# Tuning a nanobody against a thioesterase domain

The target was a thioesterase domain-containing protein from the Terrabacteria group.

Target sequence: MKGRETFVDISSAEIVEQINTTREGSVWEILDIKLLSAEKDRVVATMPIGPNHRQQVGYLHGGISVVLAESLASLGTVLNIDASRQMAFGLEINANHLRPKREGQLTGVATPIHRGRTTHVWEIKISDENDKLVCVSRCTVAVVDRPPDNGNPFEKKLPSFG

Starting nanobody, numbered sequentially like the target: QVQLVESGGGLVQAGGSLRLSCAVSGRKVNRLSFGWFRQAPGKEREFVAGIQGLGVARYVADSAKGRFTISRDNAKNSVYLQMDSLKPEDTALYYCAASERLGGIRVSRPSEYDYWGQGTQVTVSS

Here is the predicted structure of the unmutated complex.
């Protein structure tokens, strides 16, 4: 059939460079999230703890850890689908906050629990600079078919990252 | 303001190789998604290869599978189409196209693209 295309994988190094150079105007820039590795079964990023990450009394806000966790699960899902034909949306995220922090650097590691046709489930472990576990999260990402072209105008030109 | 200028076309013998370039001005190449399209006389414009801006996916038309590769060079702010094992049926005017959407575009659909170059001619002799 004319016009059919074949999906071709991109290396982790290329993904890392591309993601880290396109953070402007996104929560990745605001929170200084930096991607370290992007494999289909393991996504790794860092995030420092500074003024933009703290709650009113100076501790790392637990919700900010959740932002890191969901970002990694979303990217992991996109790496495992054909993004020209499918979309990924966060469906549910839960988290247990295991260690208070005021400063330092966090490393989040996302690994898949389930990569199904319509749902992907990820586990995210976030550790500090001393390898102490700070947060454990589980994120469910929905995978849906893209609507037809010329359909809903709210769907056109929307980002595919959820 | 975004402008795309293709180059690198020319006459080449069947079985040969050619590398097309798309120089991008007015925007950093890592802020756009790209596609290469071609049009032969009397034919409809057809998709050749595409890359989404976040760099998580590349695509190639079945007619070019194993022969053509799309890539980006952030330092030179350019997009390339490496064409190997060229055939006479690859003869066409080749266009670079860019989209503001960084991901989740149907790369083979011309309607997904906001900016187009003027094209560069590729002629493959038998």
């Amino acid at each position: 059939m004319k016009g059919r295309e074949t999906f071709v994988d991109i290396s982790s190094a290329e993904i890392v460079e591309q993601i880290n150079t396109t953070r402007e105007g996104s929560v990745w820039e605001i929170l200084d999230i930096k991607l370290l590795s992007a494999e289909k079964d393991r996504v790794v990023a860092t995030m420092p703890i500074g003024p933009n990450h703290r709650q009113q009394v100076g501790y790392l806000h637990g919700g900010i850890s959740v932002v890191l966790a969901e970002s990694l699960a979303s990217l992991g899902t996109v790496l495992n689908i054909d993004a020209s034909r499918q979309m990924a949306f966060g469906l549910e995220i839960n988290a247990n906050h295991l260690r208070p922090k005021r400063e330092g650097q966090l490393t989040g590691v996302a690994t898949p629990i389930h990569r199904g046709r319509t749902t992907h489930v990820w586990e995210i472990k976030i550790s500090d600079e001393n390898d102490k576990l700070v947060c454990v999260s589980r994120c469910t990402v929905a995978v849906v078919d893209r609507p037809p072209d010329n359909g809903n105008p709210f769907e056109k030109k929307l980002p595919s990252f959820g | 303001q975004v402008q795309l200028v293709e180059s690198g076309g020319g006459l080449v013998q069947a079985g040969g190789s050619l590398r097309l370039s798309c120089a991008v001005s007015g925007r950093k190449v890592n802020r756009l998604s790209f596609g290469w399209f071609r049009q032969a006389p009397g034919k409809e414009r057809e998709f050749v290869a595409g890359i989404q801006g976040l760099g998580v996916a590349r695509y190639v038309a079945d007619s070019a599978k194993g022969r053509f590769t799309i890539s980006r060079d952030n330092a030179k702010n350019s997009v390339y189409l490496q064409m190997d094992s060229l055939k006479p049926e690859d003869t066409a005017l080749y266009y670079c196209a860019a989209s503001e959407r960084l991901g989740g575009i149907r790369v083979s659909r011309p309607s997904e693209y906001d900016y187009w170059g003027q094209g560069t001619q590729v002629t493959v002799s038998s």

All structures and binding effects described here were predicted by computer, not measured.

## Trial 1: p.Leu54Phe + p.Ile105Arg

The binder's Leu54, in CDR2, rested against target Phe161, while Ile105, in CDR3, grazed target Ala83, Ser84 and Arg146. The variant was expected to be a weaker binder, so the starting design remained the baseline. It could not be placed reliably on the target, leaving no contacts to explain the result.

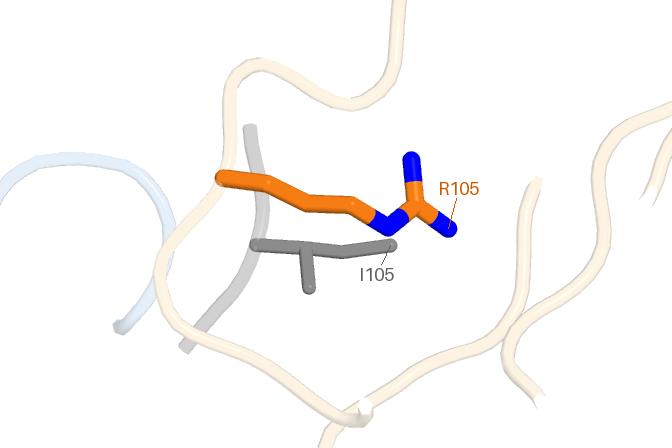
The p.Ile105Arg site, with the old side chain gray and the new one orange; target residues, blue in close-ups, were too distant to draw. Dashes in these pictures mark polar contacts in a single prediction; the text follows the consensus of the predictions, so the two can differ.

## Trial 2: p.Gln52Leu

Gln52, in the binder's CDR2, only brushed target Ala83 and Ser84. With leucine there, the nanobody was expected to be a much stronger binder, and it became the baseline.

Leu52 settled against Ala83, and binder Val56 gained contact with target Ile10 and Ile15, although some hydrogen bonds elsewhere disappeared. Alanine's methyl group probably suited a hydrocarbon neighbor better than a polar amide, which is costly to bury without a partner.

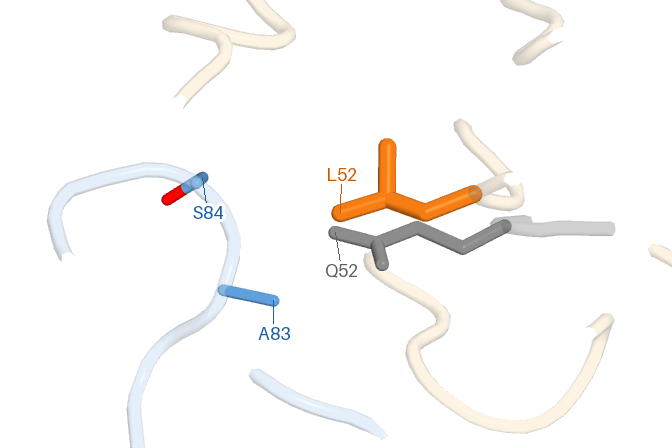
The p.Gln52Leu mutation beside target Ala83 and Ser84.

## Trial 3: p.Asn30Glu + p.Arg58Asn

Binder Asn30, in CDR1, touched target Thr22. Arg58, in CDR2, paired its backbone with target Val8, lay against Ile10 and formed a salt bridge with Glu14. A much weaker binder was expected, and both mutations were dropped.

No dependable binding arrangement emerged. Removing a salt bridge while adding negative charge near an acidic target helix may have hurt, but neither mutation was tested alone.

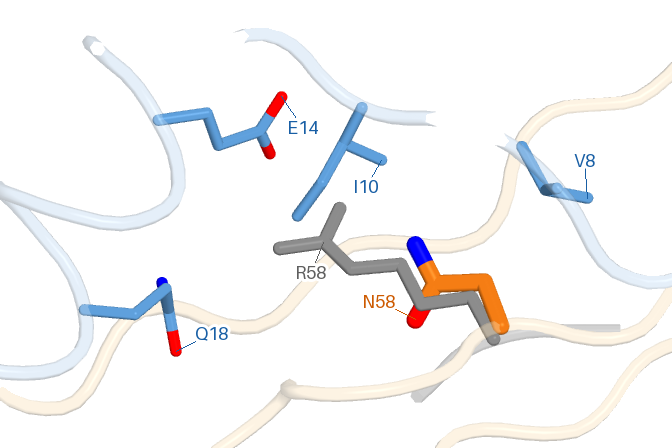
The p.Arg58Asn mutation overlaid on the earlier pose, with target Val8, Ile10, Glu14 and Gln18.

## Trial 4: p.Arg101Asn

In the binder's CDR3, Arg101 leaned on target Lys157 and sat near the similarly positive Arg146. The neutral replacement was expected to be a weaker binder and was not kept.

Asn101 only skimmed target Ser160, and binder Val56 lost its hold on target Ile10 and Ile15. The lost packing may have outweighed any relief from charge repulsion.

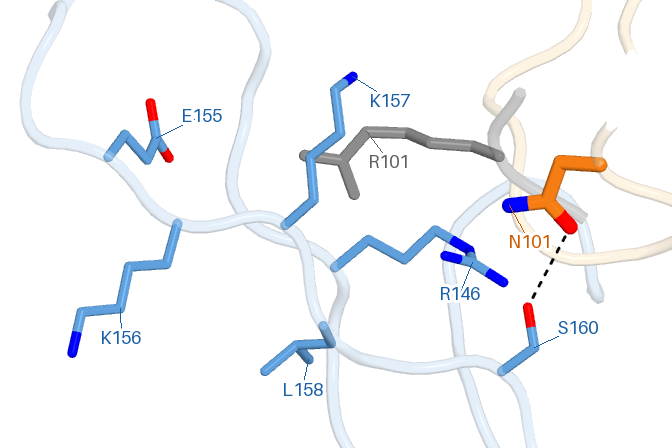
The p.Arg101Asn mutation near target Arg146, Lys157 and Ser160.

## Trial 5: p.Gly55Ile + p.Glu100Arg + p.Arg101Asn

Binder Gly55, in CDR2, scarcely reached target Ile10 and Gln18. In CDR3, Glu100 had no lasting contact, and Arg101 lay by target Lys157 and Arg146. This combination was expected to be a stronger binder and became the baseline.

The nanobody shifted, and Ile55 nestled among target Ile10, Ile15, Val78 and Leu79. CDR1 gained hydrogen bonds to target Gln18 and Thr21, while neither Arg100 nor Asn101 held a steady contact. Covering a hydrophobic patch was the most plausible explanation, especially as p.Arg101Asn alone had fared worse, but p.Gly55Ile was not isolated.

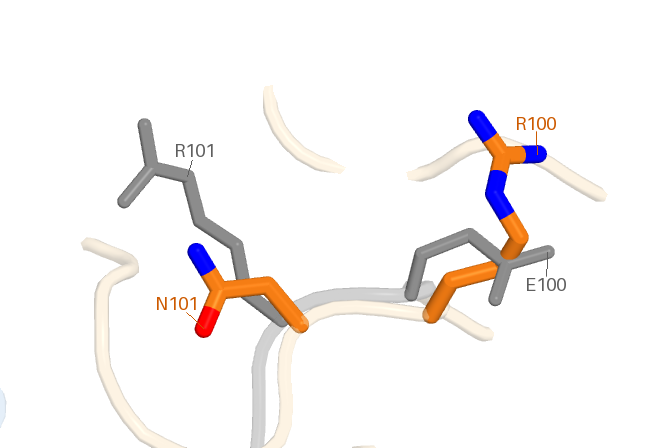
The p.Glu100Arg + p.Arg101Asn sites, with the old binder overlaid on the new pose and no target residue near enough to draw.

## Trial 6: p.Ile55Met

The binder's Ile55 occupied the patch formed by target Ile10, Ile15, Val78 and Leu79. Methionine was expected to make a weaker binder, so isoleucine stayed.

Met55 traded target Ile10 for Leu75, and binder Asp62 lost a salt bridge to target Arg4. Both side chains are hydrophobic, so the stiffer, branched shape of isoleucine may have fitted better.

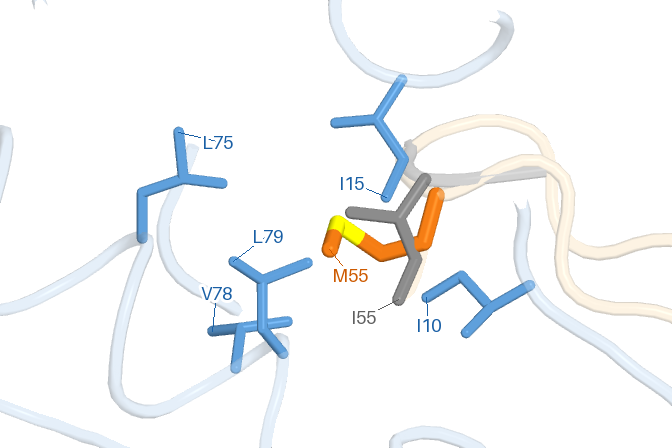
The p.Ile55Met mutation among target Ile10, Ile15, Leu75, Val78 and Leu79.

## Trial 7: p.Leu54Lys + p.Ile105Ala

Binder Leu54 now lightly touched target Gln18 and Ile19, as Ile105 did target Ala83, Ser84 and Arg146. The resulting design was expected to be a far weaker binder and was discarded.

As when these positions changed in trial 1, the complex had no trustworthy arrangement. Their faint contacts did not explain the loss; one or both residues may have helped shape their loops.

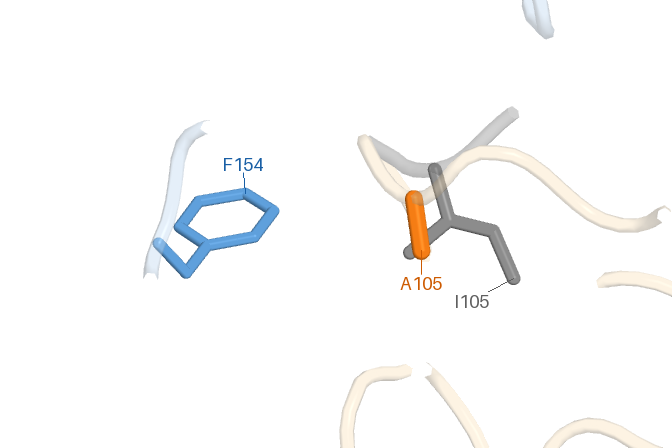
The p.Ile105Ala mutation with target Phe154.

## Trial 8: p.Arg106Pro + p.Arg109Asp + p.Ser111Asp

Within the binder's CDR3, Arg106 lay against the positive target Arg85, Arg109 touched target Asp149, and Ser111 had no regular partner. The variant was expected to bind about as well as the baseline, which stayed in place.

Pro106 met target Arg146, and both new aspartates sat near the negative Asp149. That tolerance suggested a water-exposed region where repulsion was screened, though opposing effects could have cancelled.

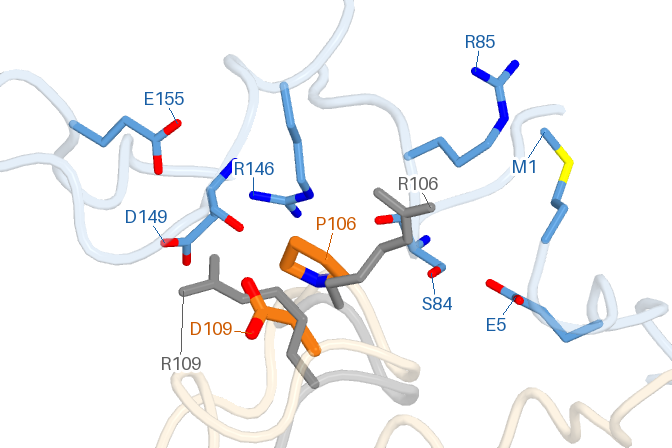
The p.Arg106Pro + p.Arg109Asp sites with target Arg85, Arg146 and Asp149.

## Trial 9: p.Leu52Val + p.Ile55Met + p.Gly103Trp

Binder Leu52 contacted target Ala83 and Ser84, Ile55 covered the hydrophobic patch, and the backbone of CDR3's Gly103 hydrogen-bonded to target Arg146. Together the mutations were expected to give a weaker binder, and none was kept.

The shorter Val52 lost steady contact, Met55 again exchanged target Ile10 for Leu75, and Trp103 merely grazed target Ala83 and Arg146. Methionine had already been unfavorable alone, so the others' share was uncertain.

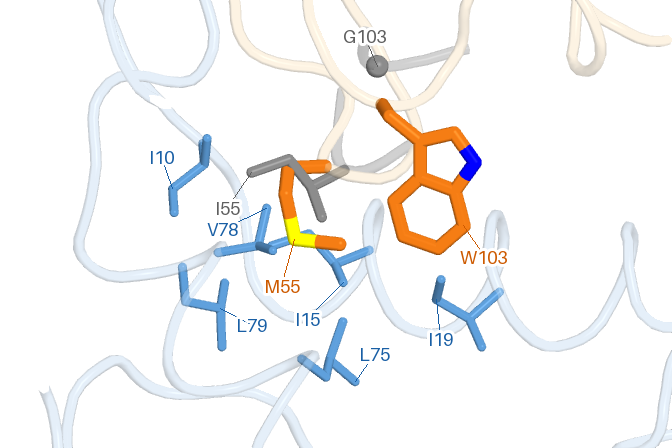
The p.Ile55Met + p.Gly103Trp sites with target Ile10, Ile15, Leu75, Val78 and Leu79.

## Trial 10: p.Tyr59Asp + p.Gly104Tyr + p.Arg109Lys

Tyr59, in the binder's CDR2, lay against target Glu5, Phe7, Asp82 and Ser84, hydrogen-bonding to Asp82 and the Ser84 backbone. In CDR3, Gly104 brushed target Arg146 and Arg109 touched target Asp149. The expectation was a weaker binder, leaving the baseline unchanged.

In a shifted pose, Tyr104 reached target Gln86, Met87, Pro159 and Phe161. However, Asp59 touched only target Thr6, Lys109 had no stable partner, and binder Val60 lost its backbone pairing with Thr6. The new packing apparently could not repay the disruption around position 59.

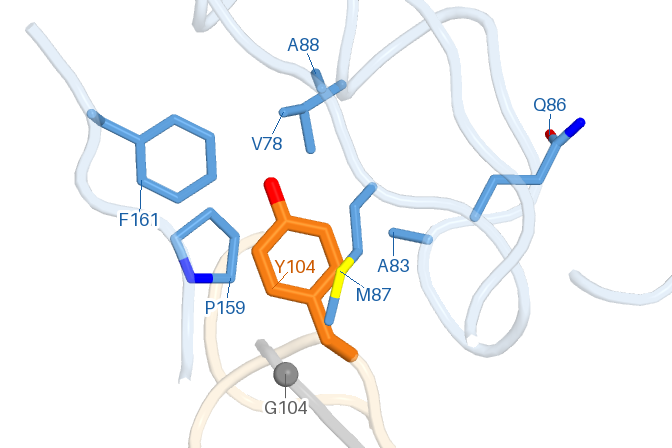
The p.Gly104Tyr mutation with target Ala83, Gln86, Met87, Pro159 and Phe161.

## Trial 11: p.Leu102Ile + p.Ser108Asp

In the binder's CDR3, Leu102 had no persistent contact and Ser108 just reached target Glu5. This design was expected to be a stronger binder and took over as the baseline.

Asp108 formed a salt bridge with target Arg85, despite lying near the negative Glu5, while Ile102 grazed target Gln18. Binder Leu54 also regained contact with target Ile19. The charge pair was a likely contributor, though the mutations were only tested together.

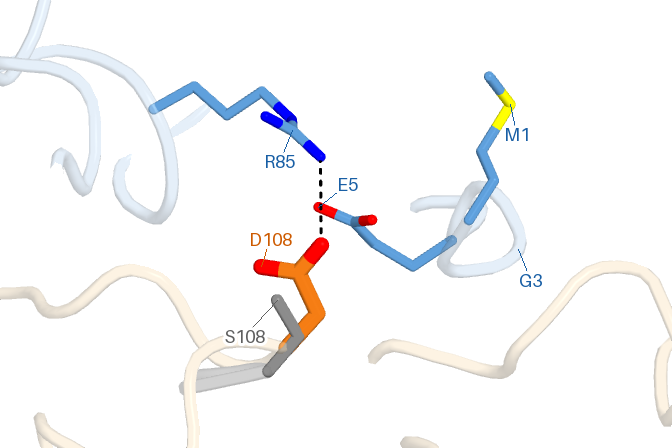
The p.Ser108Asp mutation near target Glu5 and Arg85.

## Trial 12: p.Ala57Tyr + p.Tyr59Leu

Both of these binder CDR2 residues touched target Phe7, and Tyr59 also hydrogen-bonded to target Asp82 and Ser84. The pair was expected to produce a much weaker binder and was set aside.

Tyr57 kept the Phe7 contact and bonded to Asp82, but Leu59 hardly reached Ser84. The nanobody moved, and its Ile105 and Val107 lost backbone hydrogen bonds to Ser84. A nearby tyrosine seemingly could not stand in for the original.

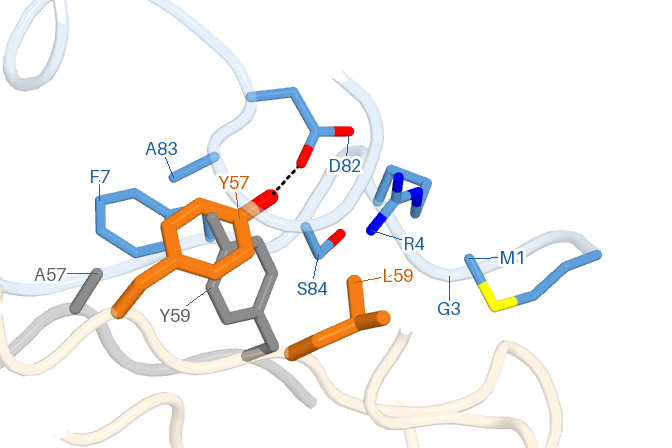
The p.Ala57Tyr + p.Tyr59Leu sites with target Phe7, Asp82, Ala83 and Ser84.

## Trial 13: p.Ile55Val + p.Tyr59Ser + p.Arg106Tyr

Binder Ile55 rested on target Val78 and Leu79, Tyr59 spanned target Phe7 and Asp82, and Arg106 bonded to the backbone of target Arg146. A far weaker binder was expected, so the baseline held.

Val55 kept only Val78 and Ser59 only Phe7, and the CDR3 bonds to target Ser84 vanished again. Tyr106 engaged target Arg85, Arg146 and Pro147, but this probably could not offset the smaller CDR2 side chains.

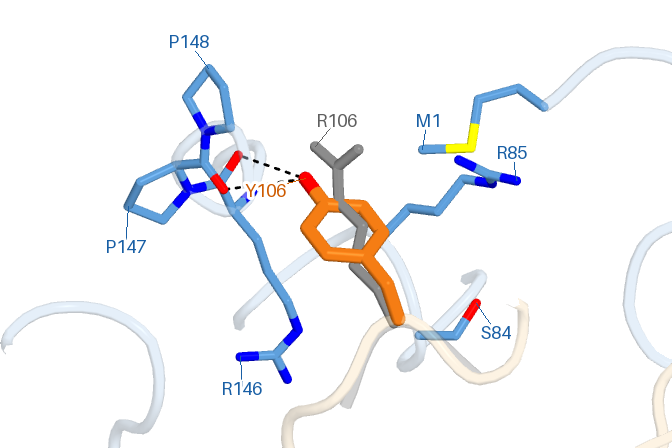
The p.Arg106Tyr mutation beside target Arg85, Arg146 and Pro147.

## Trial 14: p.Asn101Asp + p.Arg106Pro + p.Arg109Asp

The binder's Asn101 had no steady partner, Arg106 contacted target Arg146, and Arg109 hydrogen-bonded to target Pro147 while lying along Pro148 and Asp149. Predicted binding was essentially unchanged, and the mutations were not adopted.

Pro106 still touched Arg146, but neither aspartate held on to the target. As in trial 8, the arginines' contacts appeared dispensable.

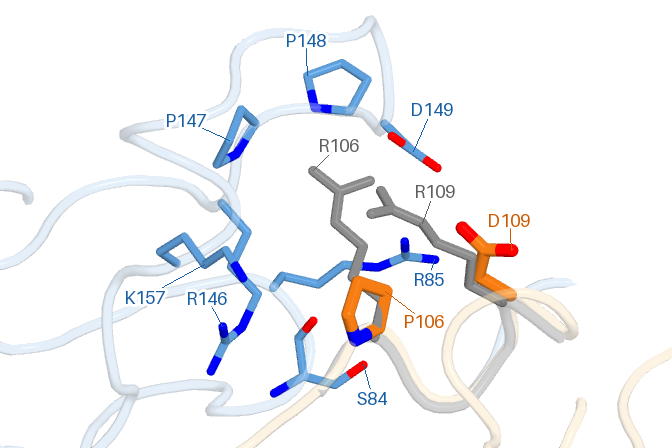
The p.Arg106Pro + p.Arg109Asp sites with target Arg85, Arg146, Pro147, Pro148 and Asp149.

## Trial 15: p.Tyr59Val

Binder Tyr59 linked the target strand carrying Glu5 and Phe7 to the loop carrying Asp82 and Ser84. With valine in its place, the nanobody was expected to be a weaker binder, and tyrosine was retained.

Val59 touched target Arg4 and Thr6 instead, and binder Ile105 and Val107 lost their bonds to Ser84. This lone mutation suggested that tyrosine's reach and hydroxyl group held the target loop where CDR3 could also engage it.

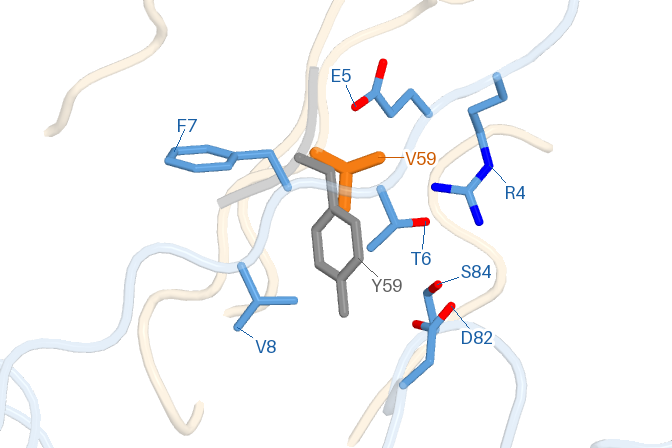
The p.Tyr59Val mutation with target Arg4, Thr6, Phe7, Asp82 and Ser84.

## Trial 16: p.Arg109Lys

The binder's Arg109 ran alongside target Pro147, Pro148 and Asp149. The lysine version was expected to be a comparable binder and did not replace the baseline.

Lys109 gave up those contacts and only skimmed target Arg85, implying that they had contributed little.

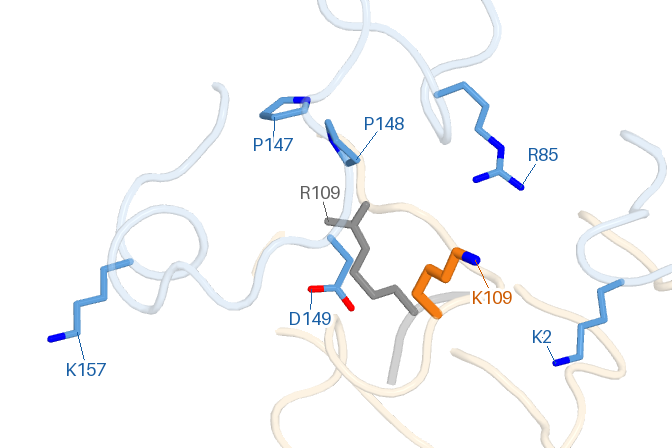
The p.Arg109Lys mutation with target Arg85, Pro147, Pro148 and Asp149.

## Trial 17: p.Ile55Val + p.Tyr59Val + p.Asp108Leu

Binder Ile55 touched target Val78 and Leu79, Tyr59 bonded to target Asp82 and Ser84, and Asp108 paired with target Arg85. The variant was expected to be a much weaker binder and was rejected.

Val55 kept both neighbors, but Val59 retained only target Glu5 and Phe7, and Leu108 lay against Glu5 with no salt bridge. The CDR3 bonds to Ser84 also went. The drop exceeded that for p.Tyr59Val alone, suggesting an added cost at position 55, 108 or both.

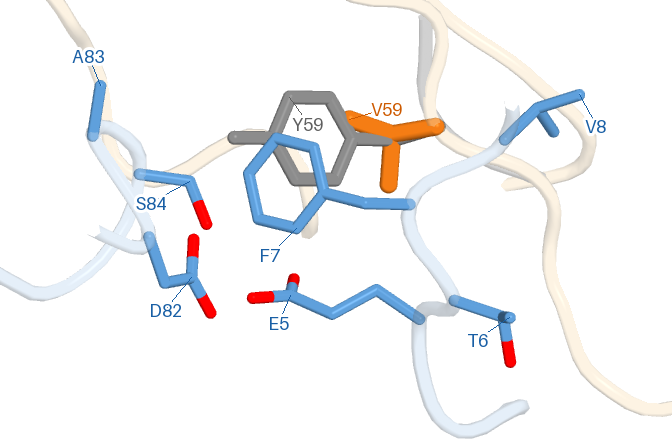
The p.Tyr59Val mutation with target Glu5, Phe7, Asp82 and Ser84.

## The final design and what the target favored

The best design came from trial 11 and carried p.Gln52Leu + p.Gly55Ile + p.Glu100Arg + p.Arg101Asn + p.Leu102Ile + p.Ser108Asp. It was expected to be a much stronger binder than the start, with a confidently modelled interface.

Final sequence: QVQLVESGGGLVQAGGSLRLSCAVSGRKVNRLSFGWFRQAPGKEREFVAGILGLIVARYVADSAKGRFTISRDNAKNSVYLQMDSLKPEDTALYYCAASRNIGGIRVDRPSEYDYWGQGTQVTVSS

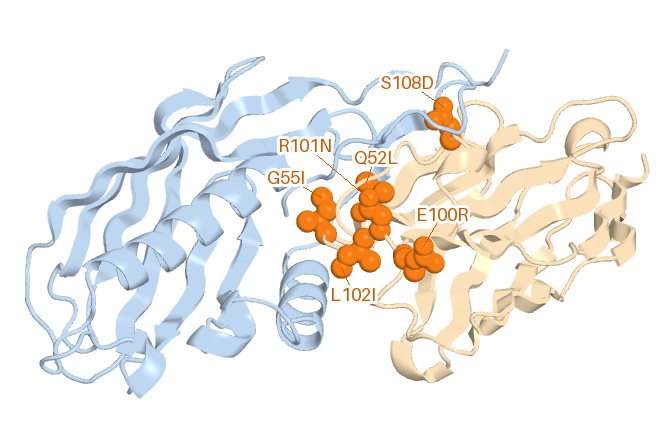
The final complex, with the target pale blue, the binder pale orange and side chains that differ from the start as orange spheres.

The predictions favored a binder anchored through CDR2: leucine at 52 against target Ala83, isoleucine at 55 on target Val78 and Leu79, and tyrosine at 59 bridging target Phe7, Asp82 and Ser84. Around them, binder Arg58, Val60 and Asp62 paired backbones with the target's N-terminal segment. Salt bridges from binder Arg58 to target Glu14 and from binder Asp108 to target Arg85 also looked useful, though neither was tested in isolation.

Binder positions 106 and 109 tolerated very different side chains. The predictions argued against replacing Tyr59 with smaller residues, putting methionine at 55, changing Leu54 and Ile105 together, or giving up the CDR2 anchor for extra contacts in CDR3.